Client: How does an antibody grip a surface where greasy side chains lie between acidic groups and exposed backbone? My target is an iron-sulfur cluster biosynthesis protein from Actinospicaceae.

Target: MLALTDTAVGVIHDLTTQPGLPDGTGLRIAPQAGDNGVGPAFALSLSQAPQAADEVIETADTRVYLEPGVAQQLDDKVLDAHIDEQGEIAFLISQQQPPHTPWQGE

Starting Fv: VH: QVQLVQSGAEVKKPGASVKVSCKASGYISFNYYIHWVRQAPGQGLEWVGWINPYNGKTFYAQKFRGRVTMTRDTSISTAYMELSRLRSDDTAVYYCARMQKFKNVKLNFLNPWGRGTLVTVSS VL: QAVLTQPPSVSGAPGQRVTISCTGSSSNIGAGNSVHWYQQLPGTAPKLLIYENNLRASGVPDRFSGSKSGTSASLAITGLQAEDEADYYCQSFDRSLNRAVFGGGTQLTVL

In silico complex, binder last:
């Protein structure tokens, strides 16, 4: 199952629970039409509900909807987010790691 | 719910300055821009600029450069817009609005909006 | 002046359909950027109506719909009702200006 970092949860929560967005709004991850076939290309969008057969990840009011094929591809991955120098949020997908190691701290 | 709470109405004389505040309540992250947009009586929306509360960077519409200053106080989650050398045609409602900006998702809408701050400039 | 072009006014009778156009350029709507719509009732702040071209905000009836094609977008209102009388603004992002850009606003009158 795709894991979410605390940062990703917070960013997705802020994005999907804005005033005036319908209850059930989540971040949907689906295949993007391939840009040359190099690596998995994913499209990220807002969705007001899961589509049929979507995998649903729900934690602390935060919803992520995964297209079924995407869910399989991301089963061992982590969704993270960071704010760049321009204040833009970038979502990143990486390999799952063991739970935190002592040398890195909290 | 997340809200943007703006300071109250102001009446100013020409040549004065005004500083409007916009407090973000209910937010737990800092990953957004605060846009300032004004609306003169009977007119449309006019973009003034934005501030990134995370790093304090600003970007102003050319019309307002030299007269507008946007600042923030991260300890109280508040953004400010100060407009100097006021003229009667600066009479408007000044709105703040929040935008998250995504590098790999094209979502650039303004939500929520503050209720607006009326600034009246009269002799 | 407004970067996106909207008609200044549109009118219709109750029950009719109206459309409000929003015309941009290759640096904004034509660059693949989404179009968002705001409803402004008299004396109030703009309120999100349609986001991401065609998604309705909470509480917006399905007689409101949005679309985007090429460098333009359209807001359609069917079954027009008296409470729809408001100002409507489109908004997108402009890559050349590196900022949000608005339409000039459209005053909808229900006759």
């Amino acid at each position: 199952m795709l894991a979410l970092t605390d940062t990703a949860v917070g960013v997705i929560h802020d994005l999907t629970t804005q005033p005036g967005l319908p209850d059930g709004t989540g971040l949907r991850i689906a295949p993007q039409a391939g840009d040359n076939g190099v690596g998995p290309a994913f499209a990220l969008s807002l969705s007001q509900a899961p589509q049929a057969a979507d995998e649903v990840i729900e934690t602390a009011d935060t919803r992520v909807y995964l297209e079924p094929g995407v869910a399989q591809q991301l089963d061992d991955k982590v969704l993270d987010a960071h704010i760049d120098e321009q204040g833009e949020i970038a979502f990143l997908i990486s390999q799952q790691q063991p739970p935190h190691t002592p040398w890195q701290g909290e | 719910q997340v809200q943007l709470v703006q300071s109250g109405a102001e009446v100013k004389k020409p040549g004065a300055s005004v500083k409007v505040s916009c407090k973000a309540s209910g937010y737990i992250s800092f990953n957004y821009y605060i846009h300032w947009v004004r609306q003169a009586p009977g007119q449309g929306l006019e973009w003034v600029g934005w501030i990134n509360p995370y790093n304090g960077k600003t970007f102003y519409a050319q019309k307002f450069r030299g007269r507008v200053t946007m600042t923030r106080d991260t300890s109280i989650s508040t953004a400010y817009m100060e407009l100097s050398r006021l003229r009667s045609d600066d009479t408007a409602v000044y709105y703040c609005a929040r935008m998250q900006k995504f590098k790999n998702v094209k979502l650039n809408f303004l939500n929520p909006w503050g209720r607006g701050t009326l600034v009246t400039v009269s002799s | 002046q407004a970067v996106l072009t909207q008609p200044p006014s549109v009118s219709g009778a109750p029950g009719q359909r109206v459309t409000i156009s929003c015309t941009g350029s290759s640096s904004n709507i034509g660059a693949g950027n989404s179009v968002h719509w705001y409803q402004q009732l008299p004396g109030t702040a703009p309120k999100l109506l349609i986001y991401e071209n065609n998604l309705r905000a909470s509480g917006v009836p399905d007689r409101f719909s949005g679309s985007k094609s090429g460098t333009s977008a359209s807001l359609a209102i069917t079954g027009l009702q008296a409470e729809d009388e408001a100002d409507y603004y489109c908004q997108s992002f402009d890559r050349s200006l590196n900022r949000a850009v608005f339409g000039g606003g459209t005053q909808l009158t229900v006759l």

Consultant: We can compare each variant with the reference, the best design so far. All structures and outcomes here are computed predictions, untested by experiment. H: and L: mark the binder's heavy and light chains, target residues have no prefix, and numbering is sequential along each chain.

Client: Does H:N31D with L:Y51R improve binding, or is it a liability?

Consultant: It's a predicted liability, so we keep the start. There, H:N31 rests against I83 and I89, and L:Y51 against L21 and L46. The variant has no reliable pose. Both changes put charge beside hydrophobic residues, a plausible cost, but their effects can't be separated.

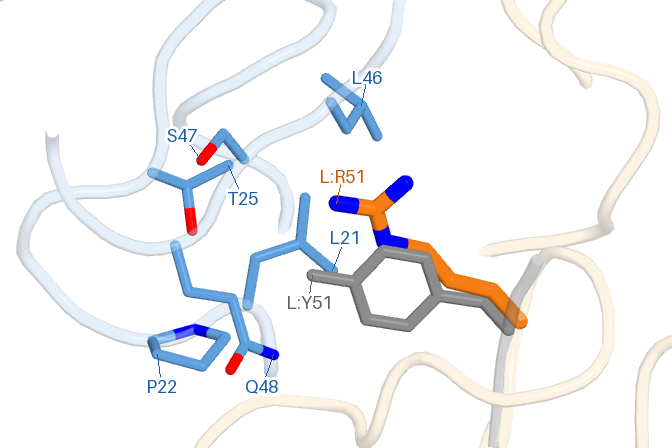
L:Y51R is overlaid on the starting pose near L21 and L46, with the old side chain gray, the new orange and target residues blue. Throughout, dashed lines are the polar contacts of just the one model drawn; the discussion ignores those that don't recur across predictions.

Client: Does H:L107Y hurt binding?

Consultant: Yes, predicted binding suffers. The leucine, in CDR-H3, lies against L15 and L46, while the tyrosine variant can't be placed confidently. A bulky ring with a hydroxyl may fit poorly between those leucines.

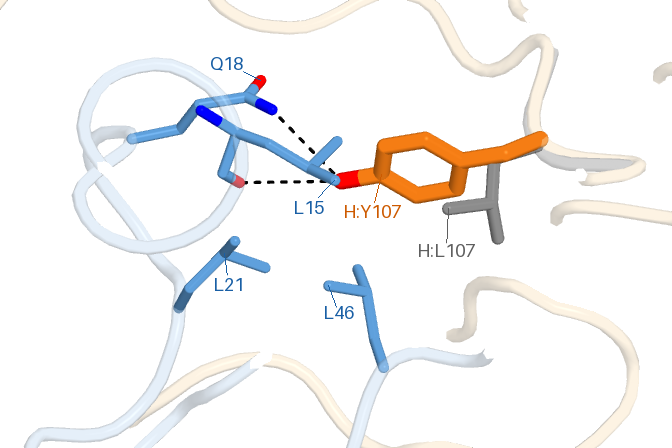
H:L107Y is shown with L15, Q18, L21 and L46.

Client: Is the interaction likely to be reinforced by H:Q100E?

Consultant: No, it's expected to be undermined. The glutamine sits against D14 on the target's helix. The new pose is uncertain, but glutamate would probably bring two negative charges together.

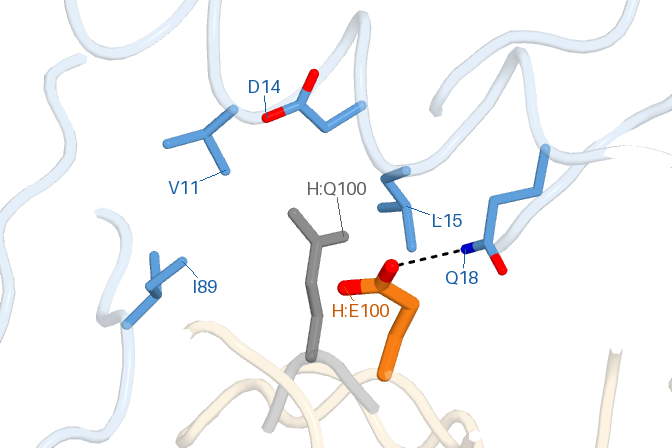
H:Q100E appears beside D14, L15 and Q18.

Client: Does H:F109L show enhanced affinity over the reference?

Consultant: Yes, predicted affinity is greatly enhanced, and this becomes the reference. Phenylalanine presses on Q18 and L46, whereas leucine only grazes Q18. The contacts don't explain the gain; perhaps a smaller hydrophobe lets CDR-H3 settle better.

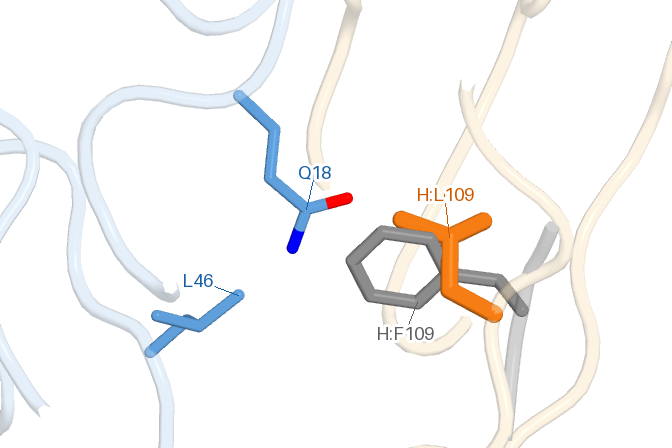
H:F109L is drawn with Q18 and L46.

Client: Is H:Y33F an improvement or a liability?

Consultant: Neither; it's predicted to be neutral and isn't kept. Tyrosine brushes Q86, while phenylalanine leans on G87. Hydrogen bonds appear from H:N55 to the E85 backbone and from H:K57 to Q86, without a net benefit.

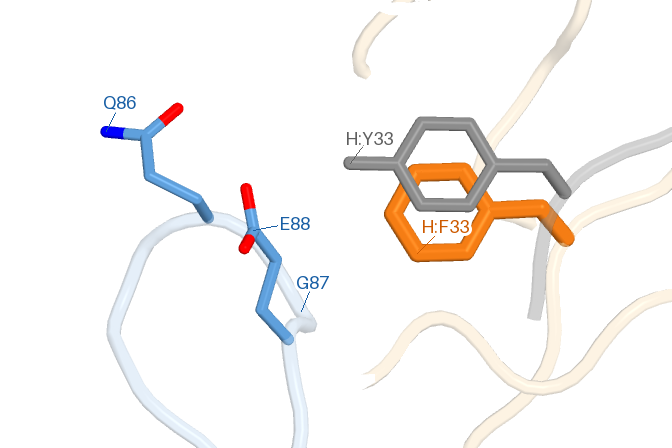
H:Y33F is shown near Q86, G87 and E88.

Client: Does combining H:R98K and H:L109Y hurt binding?

Consultant: Yes, modelled binding falls sharply, and no dependable pose emerges. In the reference, H:R98 only skims D14 and Q18, and H:L109 skims Q18. Their importance may lie in shaping the loop, though this step can't assign blame to either change.

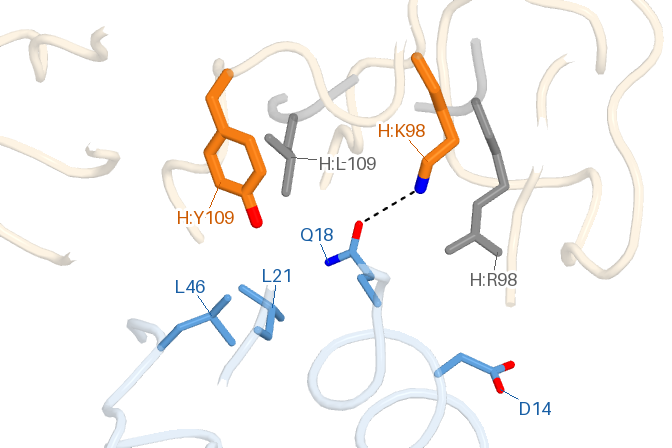
H:R98K and H:L109Y appear with D14, Q18, L21 and L46.

Client: Is L:S58N likely to reinforce the interaction?

Consultant: No, the prediction leaves it about as is, so serine stays. Both residues touch G20 and make a backbone-to-backbone hydrogen bond with it, which needs no particular side chain. Asparagine adds contact with P22 and a bond to the L21 backbone, and L:E52 bonds to the L46 backbone, all to little effect.

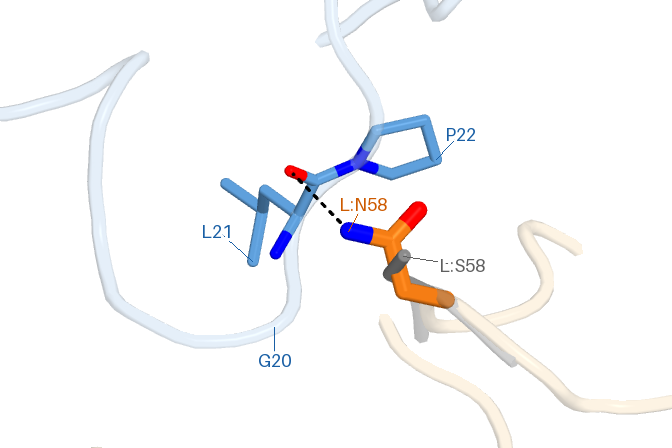
L:S58N is drawn beside G20, L21 and P22.

Client: Does H:L109Q enhance affinity over the reference?

Consultant: No, computed affinity is greatly diminished, and the pose is unresolved. Leucine hardly reaches Q18, so direct contact explains little. Since glutamine is similar in size but polar, I infer that this position prefers a side chain both compact and nonpolar.

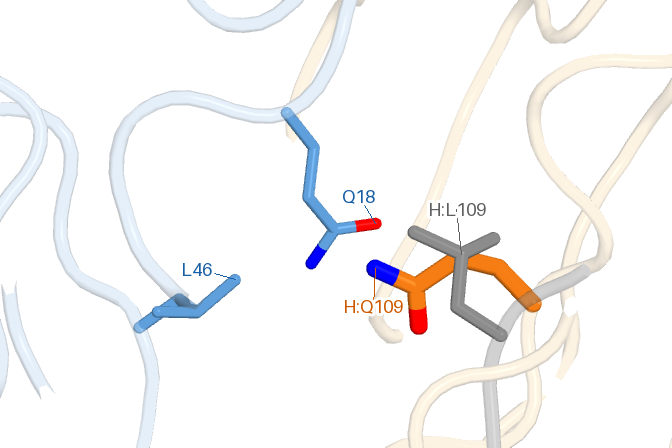
H:L109Q is shown with Q18 and L46.

Client: Does L:E52I improve binding, or is it a liability?

Consultant: It's a large predicted liability. Isoleucine settles against L46, which glutamate only brushes, but the pose shifts and both L:Y51 and L:L55 lose their hold on L46. One new hydrophobic contact seems to come at its neighbours' expense.

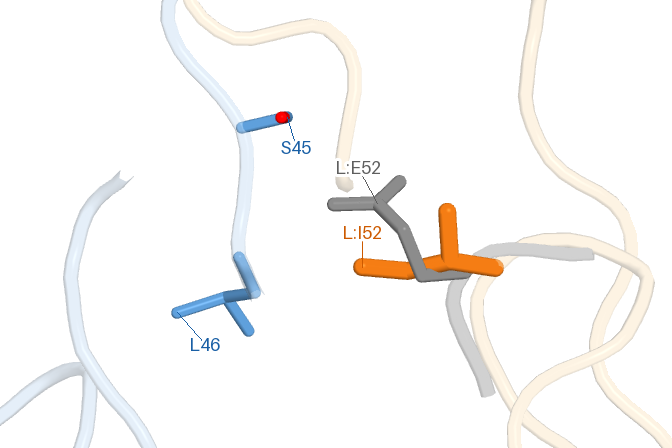
L:E52I appears next to S45 and L46.

Client: Does H:L107F with L:L55F hurt binding?

Consultant: Yes, binding is predicted to weaken. H:F107 keeps L15 but trades L46 for L27, L44 and S45. L:F55 retains L46 and Q48 and adds S47, while L:Y51 loses a hydrogen bond to Q48. Either change could be responsible, although H:L107Y also suggests that rings suit that position poorly.

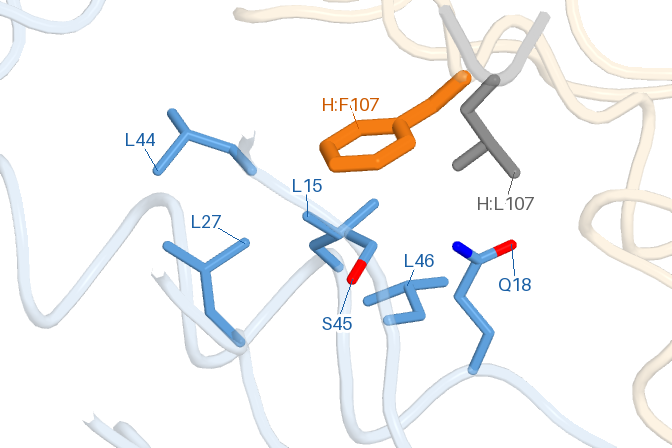
H:L107F is drawn among L15, L27, L44, S45 and L46.

Client: Are H:F30T and H:Q100Y together likely to reinforce the interaction?

Consultant: Yes, it's reinforced in the prediction, and both enter the reference. H:F30 scarcely reaches I83, whereas threonine meets V11, D14 and I89, its backbone hydrogen-bonding to D14. H:Y100 turns glutamine's glancing contacts with D14, L15 and Q18 into close ones and adds I89. A broad ring plausibly covers this helix face better, but the credit belongs to the pair.

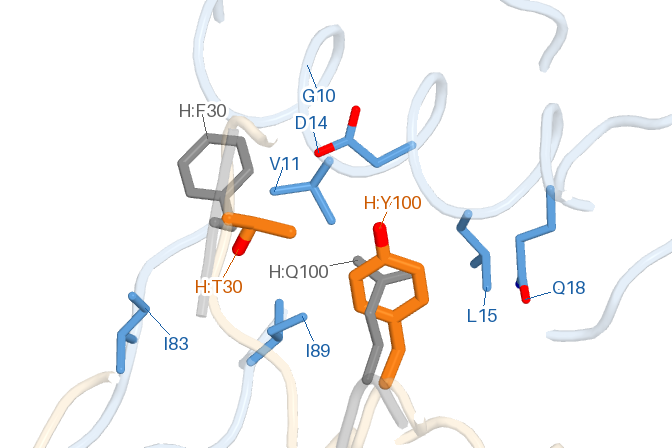
H:F30T and H:Q100Y are shown with V11, D14, L15, Q18 and I89.

Client: Does the H:T30I variant show enhanced affinity?

Consultant: No, predicted affinity is comparable, and threonine stays. Isoleucine keeps V11, D14 and the backbone bond, exchanging I89 for I83. H:Y100 loses contact with L15, and H:N111 its bond to Q18. Threonine's hydroxyl appears dispensable.

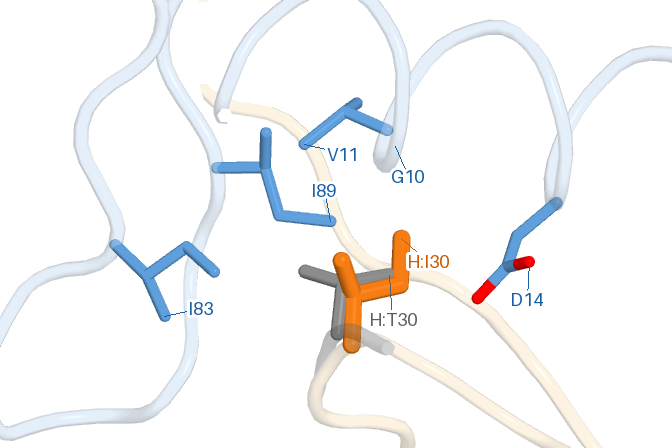
H:T30I appears near V11, D14, I83 and I89.

Client: Is H:Y100D an improvement or a liability?

Consultant: A liability, as modelled. Aspartate keeps I89 but gives up D14, L15 and Q18. H:T30 stops nestling against D14 and L:E52 lets go of L46; new contacts from H:V2 and H:Y27 don't compensate. As with glutamate here, repulsion from D14 is a reasonable explanation.

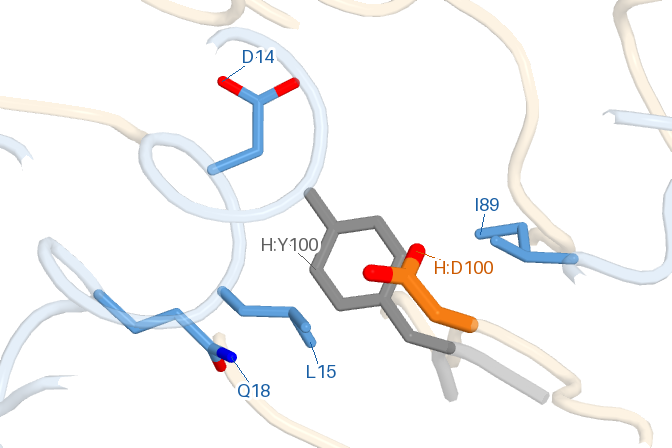
H:Y100D is drawn with D14, L15, Q18 and I89.

Client: Does H:Y100L with H:N111D hurt binding?

Consultant: Yes, it's expected to hurt. Leucine still covers D14, L15 and Q18 but misses I89. H:D111 replaces asparagine's hydrogen bonds to Q18 and the P19 backbone with one to the G20 backbone. Among other rearrangements, L:E52 loses its bond to L46. Shorter reach or the added charge could each contribute.

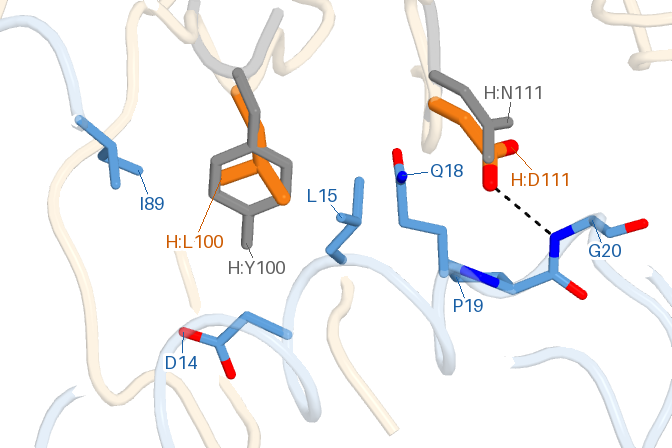
H:Y100L and H:N111D are shown with D14, Q18, P19, G20 and I89.

Client: Is the interaction likely to be reinforced by H:V105M?

Consultant: Yes, it's predicted to be reinforced, and the change is kept. Valine contacts L44 and F91; methionine leaves F91 and spans L15, L27, L44 and S45. Its long, flexible side chain probably fills this hydrophobic patch better, outweighing the loss of H:N111's bond to Q18.

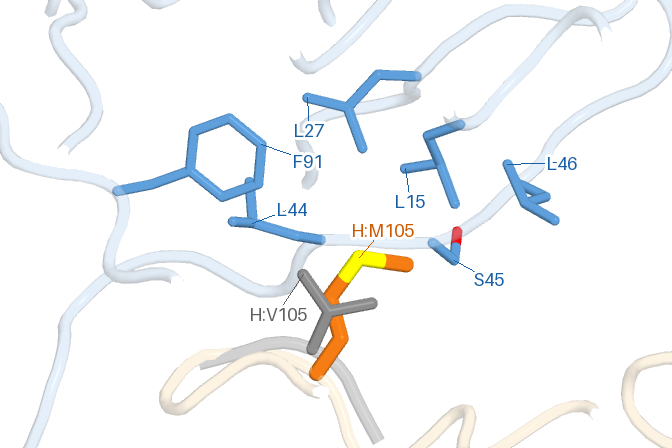
H:V105M appears among L15, L27, L44, S45 and F91.

Client: Which design comes out best overall?

Consultant: The one carrying H:F30T, H:Q100Y, H:V105M and H:F109L. Its predicted binding is far better than the start's, with a confidently modelled interface.

Sequence: VH: QVQLVQSGAEVKKPGASVKVSCKASGYISTNYYIHWVRQAPGQGLEWVGWINPYNGKTFYAQKFRGRVTMTRDTSISTAYMELSRLRSDDTAVYYCARMYKFKNMKLNLLNPWGRGTLVTVSS VL: QAVLTQPPSVSGAPGQRVTISCTGSSSNIGAGNSVHWYQQLPGTAPKLLIYENNLRASGVPDRFSGSKSGTSASLAITGLQAEDEADYYCQSFDRSLNRAVFGGGTQLTVL

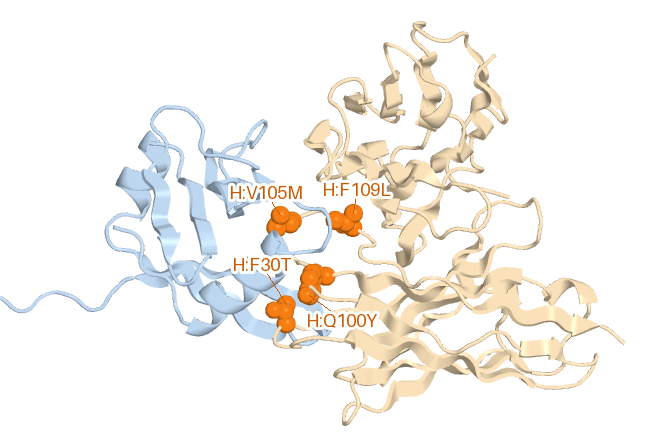
The whole complex shows the target in pale blue, the binder in pale orange and side chains differing from the start as orange spheres.

Client: So what does this target want from a binder?

Consultant: The predictions favor a CDR-H3 that pairs with exposed backbone and covers the hydrophobic surface beside it. H:K101 and H:K103 make backbone bonds to I89, H:K103 forms a salt bridge with D84, and H:F102 covers L15, I89 and F91, though no step varies these three. On the light chain, L:Y51, L:E52 and L:L55 surround L46.

They also favor a long, flexible hydrophobe at H:105, leucine at H:107 and H:109, and tyrosine at H:100 alongside threonine or isoleucine at H:30. They disfavor acids at H:100 facing D14, rings at H:107, aromatic or polar residues at H:109, and added contacts that displace the light chain from L46.